Interviewer: A tryptophan on a strand, beside a helical stretch rich in charged residues, marks this site on a DUF2288 domain-containing protein from Pseudomonadota.

The target is: MTEPIELMRAKLNTETAKTDWAELRPFFAKGQLIKVDNRLDLVDVAAHIAADDTESVREWMMSGQLVKLDDKTALDWEERKPAIWTVVLAPWILVQERGH

The starting nanobody is: QVQLQESGGGLVQAGGSLRLSCAASEHTDNALSMGWFRQAPGKEREFVAAIRLIYGRTYYADSVKGRFTISRDNAKRTQYLQMSSLKPEDTAVYYCAASPGYPRPNQGKEYEYWGQGTQVTVSS

Here is the predicted structure of the unmutated complex.
Amino acid sequence: MTEPIELMRAKLNTETAKTDWAELRPFFAKGQLIKVDNRLDLVDVAAHIAADDTESVREWMMSGQLVKLDDKTALDWEERKPAIWTVVLAPWILVQERGH
Amino acid sequence: QVQLQESGGGLVQAGGSLRLSCAASEHTDNALSMGWFRQAPGKEREFVAAIRLIYGRTYYADSVKGRFTISRDNAKRTQYLQMSSLKPEDTAVYYCAASPGYPRPNQGKEYEYWGQGTQVTVSS
């Protein structure tokens, strides 16, 4: 049964975590990290994926705002070691660097 | 290039069960959506089942709900279609499909990768 987006968003908001790149590196190696553009609300995006809002998710992917984490970004994060916000949608992890 | 390979097809009596498998080459480990479609002789390809690999949501054609189950073993990078209570009208070539994106589940044209198909024949 599909939950309303508002309920899913509230639940996911409490499950958002600040995580160091070192903890995420193994998941990057498995291709399990999805980068969310800074201009999007991480929890909102996660809620729409969980609610299967196919049109919104497709639009974000086509515009490059929701993409598999690429090597360029991974190298940048390895070097700068920024704080990264995460939401787990197992087995994938949505990741976002706020204010960048 | 991405290569999908189906297996597990064959001949089975009505009421029986089969489990189809779809394995991808190492080059296809970025799929986010997978599906099964089937085509009987002289008919158009039709949707059977789909799964979102993020969050695990599943979809089924009405004709197979309650009888078929799609699942994914992420460690083996293999998806499965468990078919039970099979009927002669389930006879078809079954195709595995995958997409790195978010296709509408039942829109085959939106899936980028396809296998060559496996025959399922259900005798009465």
């Amino acid at each position: 049964m599909t939950e309303p987006i508002e309920l899913m968003r509230a639940k996911l908001n409490t499950e958002t975590a600040k995580t160091d790149w070192a903890e995420l590196r193994p998941f990057f190696a498995k291709g399990q990290l999805i980068k969310v553009d800074n201009r999007l609300d991480l929890v909102d995006v996660a809620a729409h994926i969980a609610a299967d809002d196919t049109e919104s998710v497709r639009e974000w992917m086509m515009s490059g705002q929701l993409v598999k984490l690429d090597d360029k970004t991974a190298l940048d994060w390895e070097e700068r070691k920024p704080a990264i916000w995460t939401v787990v949608l197992a087995p994938w992890i949505l990741v976002q660097e706020r204010g960048h | 290039q991405v290569q999908l390979q189906e297996s597990g097809g064959g001949l089975v009596q009505a009421g029986g069960s089969l489990r189809l498998s779809c394995a991808a080459s190492e080059h296809t480990d970025n799929a986010l959506s997978m599906g099964w479609f089937r085509q009987a002789p002289g008919k158009e390809r039709e949707f059977v089942a789909a799964i979102r690999l993020i969050y695990g949501r599943t979809y089924y054609a009405d004709s197979v709900k309650g009888r078929f189950t799609i699942s994914r073993d992420n460690a083996k990078r293999t998806q499965y279609l468990q078919m039970s209570s099979l009927k002669p009208e389930d006879t078809a070539v079954y195709y595995c499909a995958a997409s790195p994106g978010y296709p509408r589940p039942n829109q085959g044209k939106e899936y980028e990768y396809w296998g060559q198909g496996t025959q399922v024949t259900v005798s009465s």

What are we judging it by?

Designer: Every structure and binding effect here is a computational prediction, with no experimental measurement behind it. Numbering runs sequentially along each chain, not by an antibody scheme. Each trial is compared with the template, the best design so far.

Interviewer: What does R52Q, in CDR2, do?

Designer: It scores far below the template. The binder's Arg52 forms a salt bridge with target Asp52 and a hydrogen bond to target Thr54. Glutamine yields no reliable pose, which suggests the charge or reach matters.

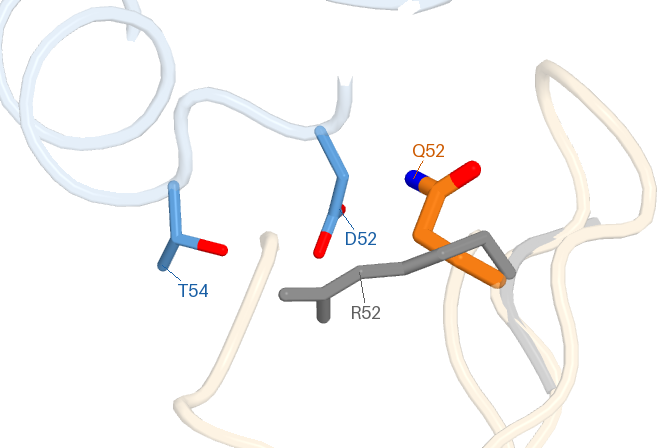
R52Q overlaid on the template's pose near target Asp52 and Thr54, with the old side chain gray, the new one orange and target residues blue. The close-ups each come from a single predicted structure, whose polar contacts are dashed; only those that persist from model to model count as bonds in the text.

Interviewer: And N30I in CDR1, with L53F and Y55K in CDR2?

Designer: The combination scores below the template. The original residues lie against the target's Lys68, Trp92, and Ala50 and Leu89, respectively. The variant has no dependable placement. Lysine may suit that last, nonpolar patch poorly, but no change is isolated.

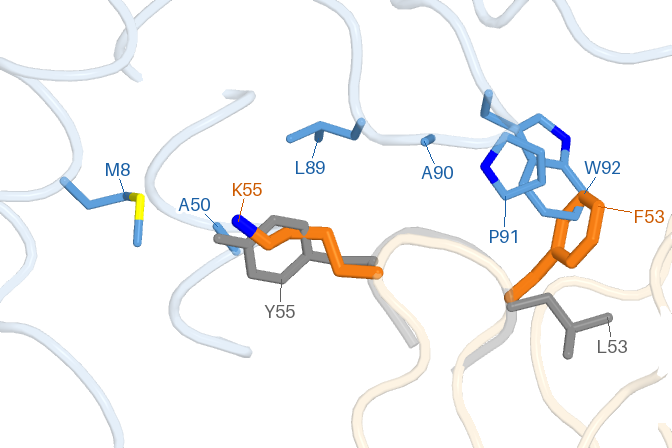
Y55K and L53F overlaid on the template's pose near target Ala50, Leu89 and Trp92.

Interviewer: What about L32F, in CDR1?

Designer: It scores about level. Phenylalanine keeps leucine's contacts with target Met61 and Trp92 and also reaches Ile34. The larger side chain fits, without evident benefit.

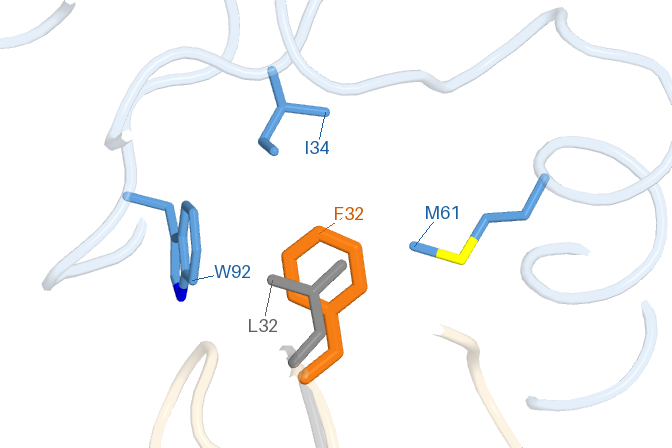
L32F with target Ile34, Met61 and Trp92.

Interviewer: How does L53I fare?

Designer: The expected binding is much the same. Leucine rests on target Trp92 and isoleucine on Pro91, apparently an even trade of nonpolar contacts.

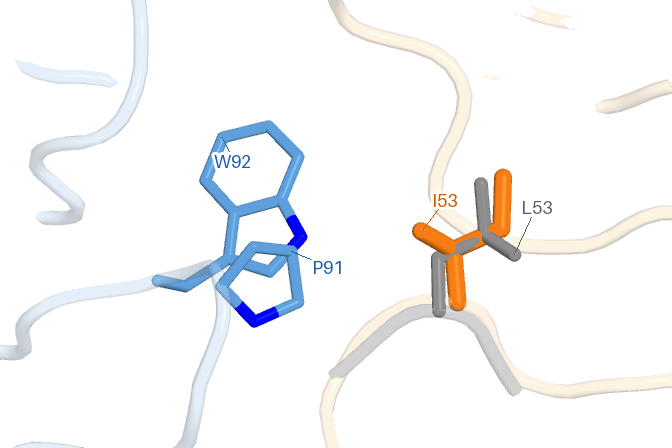
L53I with target Pro91 and Trp92.

Interviewer: Suppose I54V and Y59R in CDR2 come with G101Q in CDR3.

Designer: That is expected to be a stronger binder, and it becomes the template. Valine keeps isoleucine's contacts with target Ile49, Leu89 and Trp92. Where tyrosine hydrogen-bonds to target Asp52, arginine makes a salt bridge and bonds to its backbone. Glycine only grazes target Met61, and glutamine finds no steady partner. The binder's Tyr55 also gains a backbone hydrogen bond to target Ala90, and its Tyr102 one to target Arg58. The new charge pair is a plausible cause, but the changes share the credit.

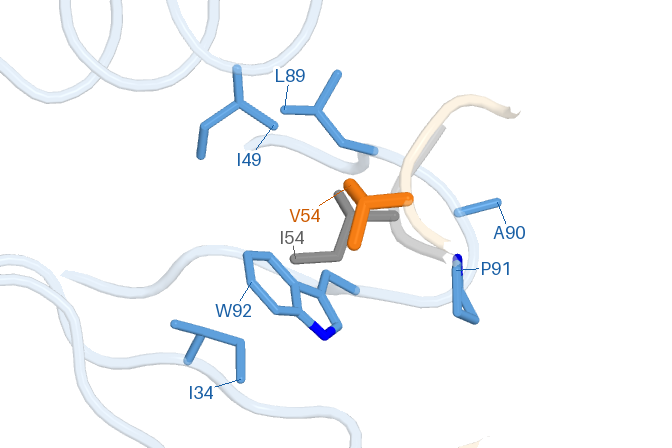
I54V with target Ile49, Leu89 and Trp92.

Interviewer: What happens with R52K?

Designer: It is expected to be a weaker binder. Lysine retains the salt bridge to target Asp52 and the bond to Thr54. However, the binder's Leu32 loses target Trp92, and its Arg59 and Tyr102 lose hydrogen bonds involving backbone atoms. Arginine's shape may help seat the surrounding loops, so charge alone seems insufficient.

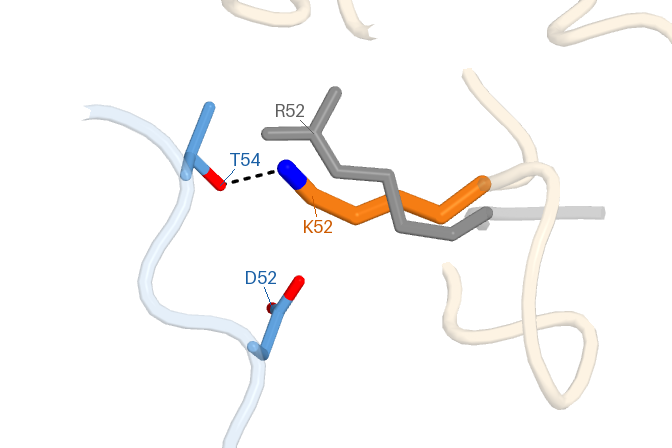
R52K with target Asp52 and Thr54.

Interviewer: And R104Y, in CDR3?

Designer: This scores far below the template. The binder's Arg104 pairs with target Glu55, despite sitting near the positive Arg58. Tyrosine gives no reliable pose, so the salt bridge probably outweighs that repulsion.

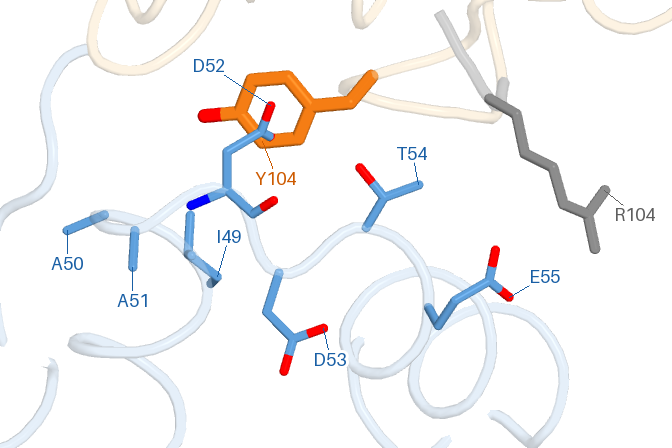
R104Y overlaid on the template's pose near target Thr54 and Glu55.

Interviewer: What does Y55F do?

Designer: It is expected to be a much weaker binder. The ring still lies on target Ala50 and Leu89, but the backbone bond to Ala90 goes, as does the one from binder Tyr102 to target Arg58. Removing a hydroxyl does not directly explain either loss.

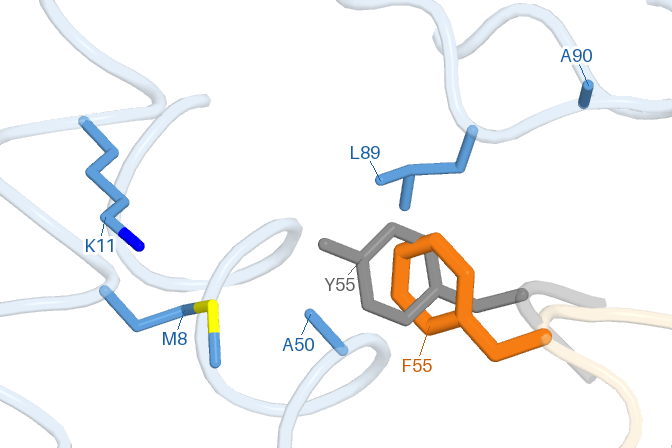
Y55F with target Ala50, Leu89 and Ala90.

Interviewer: How about R57N, in CDR2?

Designer: It scores above the template and is carried forward. Asparagine gives up arginine's hydrogen bond to target Thr2 and its packing on Ala50, while keeping the bond to Ala50's backbone and the contact with Asp52. A short, neutral side chain may do that job with less crowding of charge near binder Arg52 and Arg59.

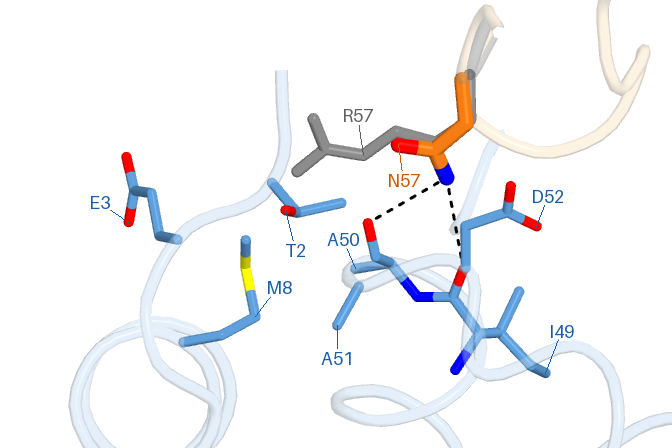
R57N with target Thr2, Ala50 and Asp52.

Interviewer: And Y55G?

Designer: Glycine scores far below the template. It only brushes target Leu89, losing tyrosine's packing on Ala50 and backbone bond to Ala90. Presumably the patch is left uncovered and the loop becomes looser.

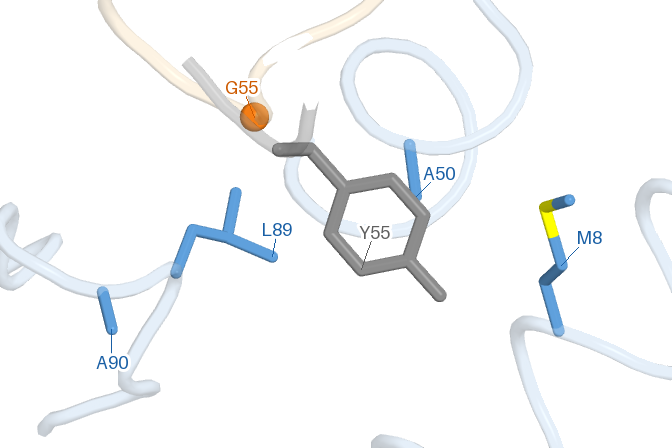
Y55G with target Ala50, Leu89 and Ala90.

Interviewer: What about L32I?

Designer: It scores on a par with the template. Isoleucine covers target Met61 and Trp92 as leucine does, so this position seems to accept several hydrophobic shapes.

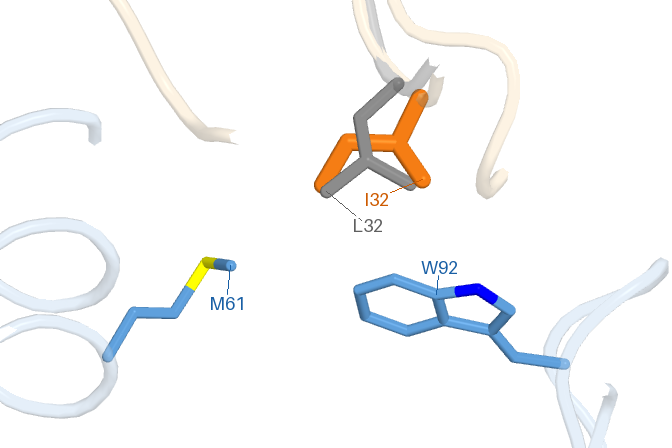
L32I with target Met61 and Trp92.

Interviewer: What does Y55F do on the present template?

Designer: Here it scores about level, so tyrosine stays. Phenylalanine keeps the packing on target Ala50 and Leu89 and, this time, the backbone bond to Ala90. The templates differ only by R57N, so the hydroxyl's value appears to depend on its neighbors.

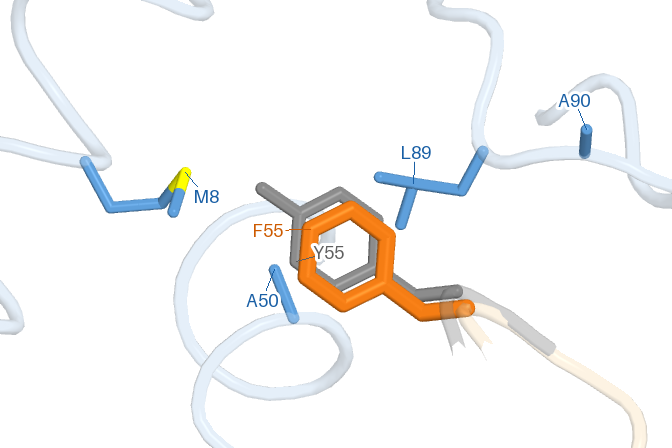
Y55F with target Met8, Ala50, Leu89 and Ala90.

Interviewer: Take Y55V together with Y102F and P103D in CDR3.

Designer: That set is expected to be a much weaker binder, and it finds no dependable pose. It removes the ring over target Ala50 and Leu89, trims the tyrosine lying on Val57, Arg58 and Met61, and replaces a proline that skims Thr54 with an acid. Any of these could be responsible.

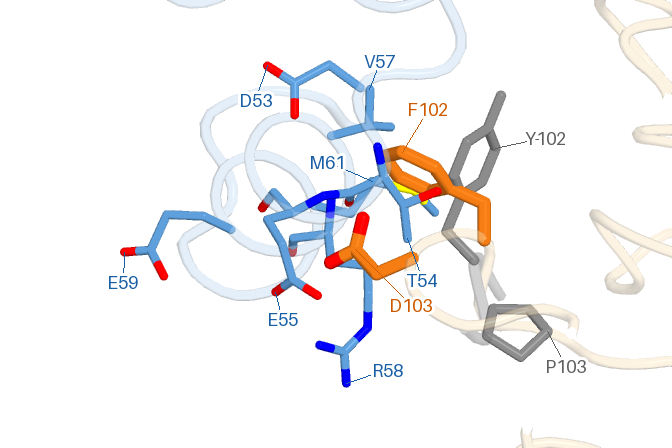
Y102F and P103D overlaid on the template's pose near target Thr54, Val57, Arg58 and Met61.

Interviewer: And Y102W?

Designer: It scores above the template and takes its place. Tryptophan keeps tyrosine's contacts with target Val57, Arg58 and Met61 and extends to Ile49 and Thr54. The backbone hydrogen bond to Arg58 is lost, but broader coverage of this helical surface probably more than compensates.

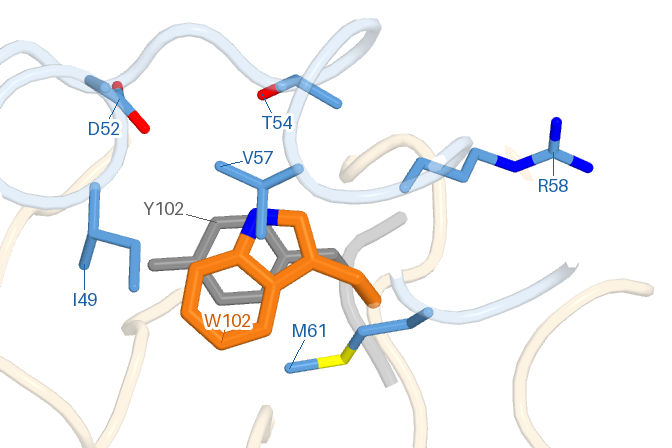
Y102W with target Ile49, Thr54, Val57, Arg58 and Met61.

Interviewer: What of L32E, L53I and R104Y together?

Designer: They score far below the template, with no reliable placement. L32E puts a charge where leucine meets target Met61 and Trp92, and R104Y removes the partner of target Glu55. On earlier templates, L53I alone is neutral and R104Y alone is very costly, so the latter might suffice.

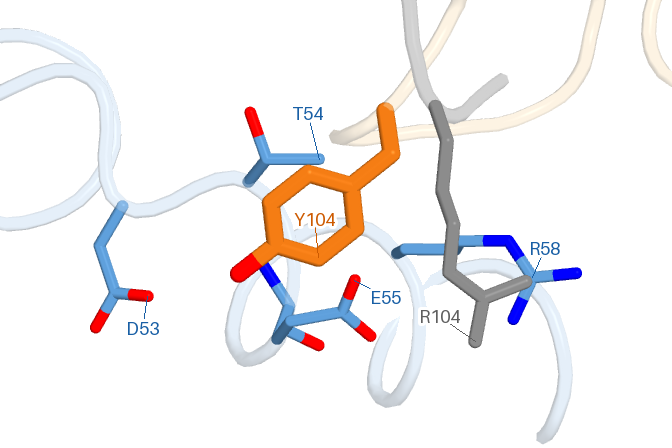
R104Y overlaid on the template's pose near target Glu55 and Arg58.

Interviewer: And N30S, V54I and Y55G?

Designer: The variant is expected to be a far weaker binder, and its pose is uncertain. The binder's Asn30 has no steady contact to lose, and isoleucine restores the starting residue beside target Leu89 and Trp92. Y55G is the likeliest cause, given its earlier effect alone.

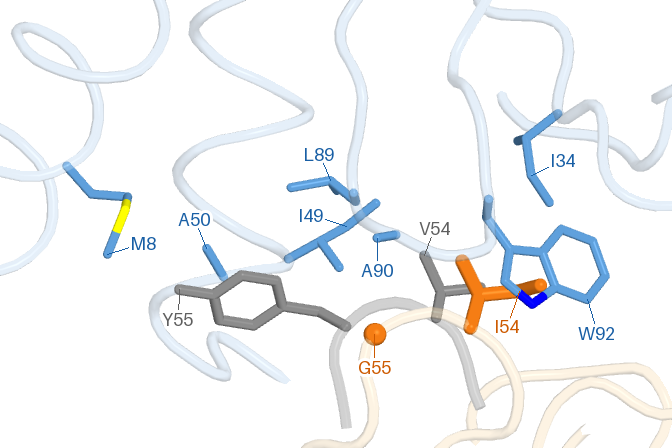
V54I and Y55G overlaid on the template's pose near target Ala50, Leu89 and Trp92.

Interviewer: How do L53E, Q101P and E110P fare?

Designer: They score far below the template, without a settled pose. The binder's Leu53 and Gln101 only graze target Pro91 and Met61, but its Glu110, in CDR3, forms a salt bridge with target Arg58. Losing that pair, constraining the loop with prolines, or placing an acid by nonpolar surface could each contribute.

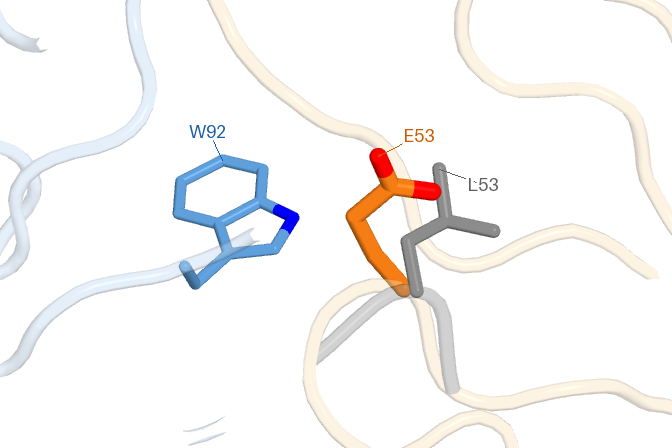
L53E overlaid on the template's pose near target Trp92.

Interviewer: Which design is best overall?

Designer: The one carrying I54V, R57N, Y59R, G101Q and Y102W. It scores far above the start, and its predicted interface is moderately confident.

Its sequence is: QVQLQESGGGLVQAGGSLRLSCAASEHTDNALSMGWFRQAPGKEREFVAAIRLVYGNTRYADSVKGRFTISRDNAKRTQYLQMSSLKPEDTAVYYCAASPQWPRPNQGKEYEYWGQGTQVTVSS

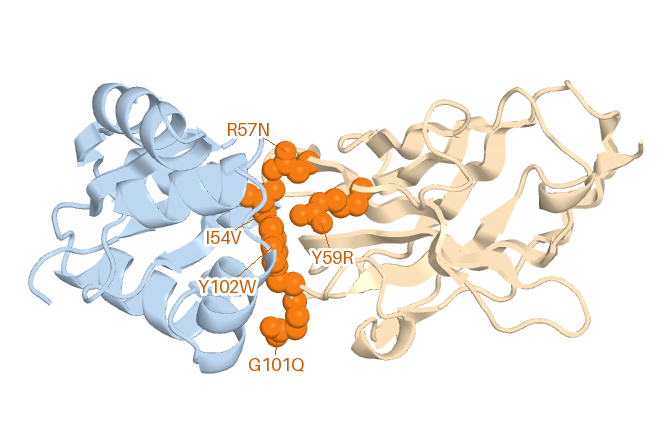
The final complex, with the target pale blue, the binder pale orange and side chains that differ from the start as orange spheres.

Interviewer: So what does this target want from a binder?

Designer: The predictions favor nonpolar cover alongside matched charges. For cover, that means a hydrophobic residue at binder position 32 on target Met61 and Trp92, valine or isoleucine at 54 on Leu89 and Trp92, an aromatic ring at 55 on Ala50 and Leu89, with tyrosine the safer choice, and tryptophan at 102 spanning Ile49 to Met61.

On the polar side, they favor binder Arg52 bonding to target Thr54, binder Asn57 bonding to the backbone of target Ile49 and Ala50, and salt bridges from binder Arg59, Arg104 and Glu110 to target Asp52, Glu55 and Arg58, respectively. They argue against replacing binder Arg52, even with lysine, neutralizing Arg104, or removing the ring at 55. Charges on the nonpolar patch and new prolines in CDR3 also look unfavorable, though that evidence comes only from combined changes.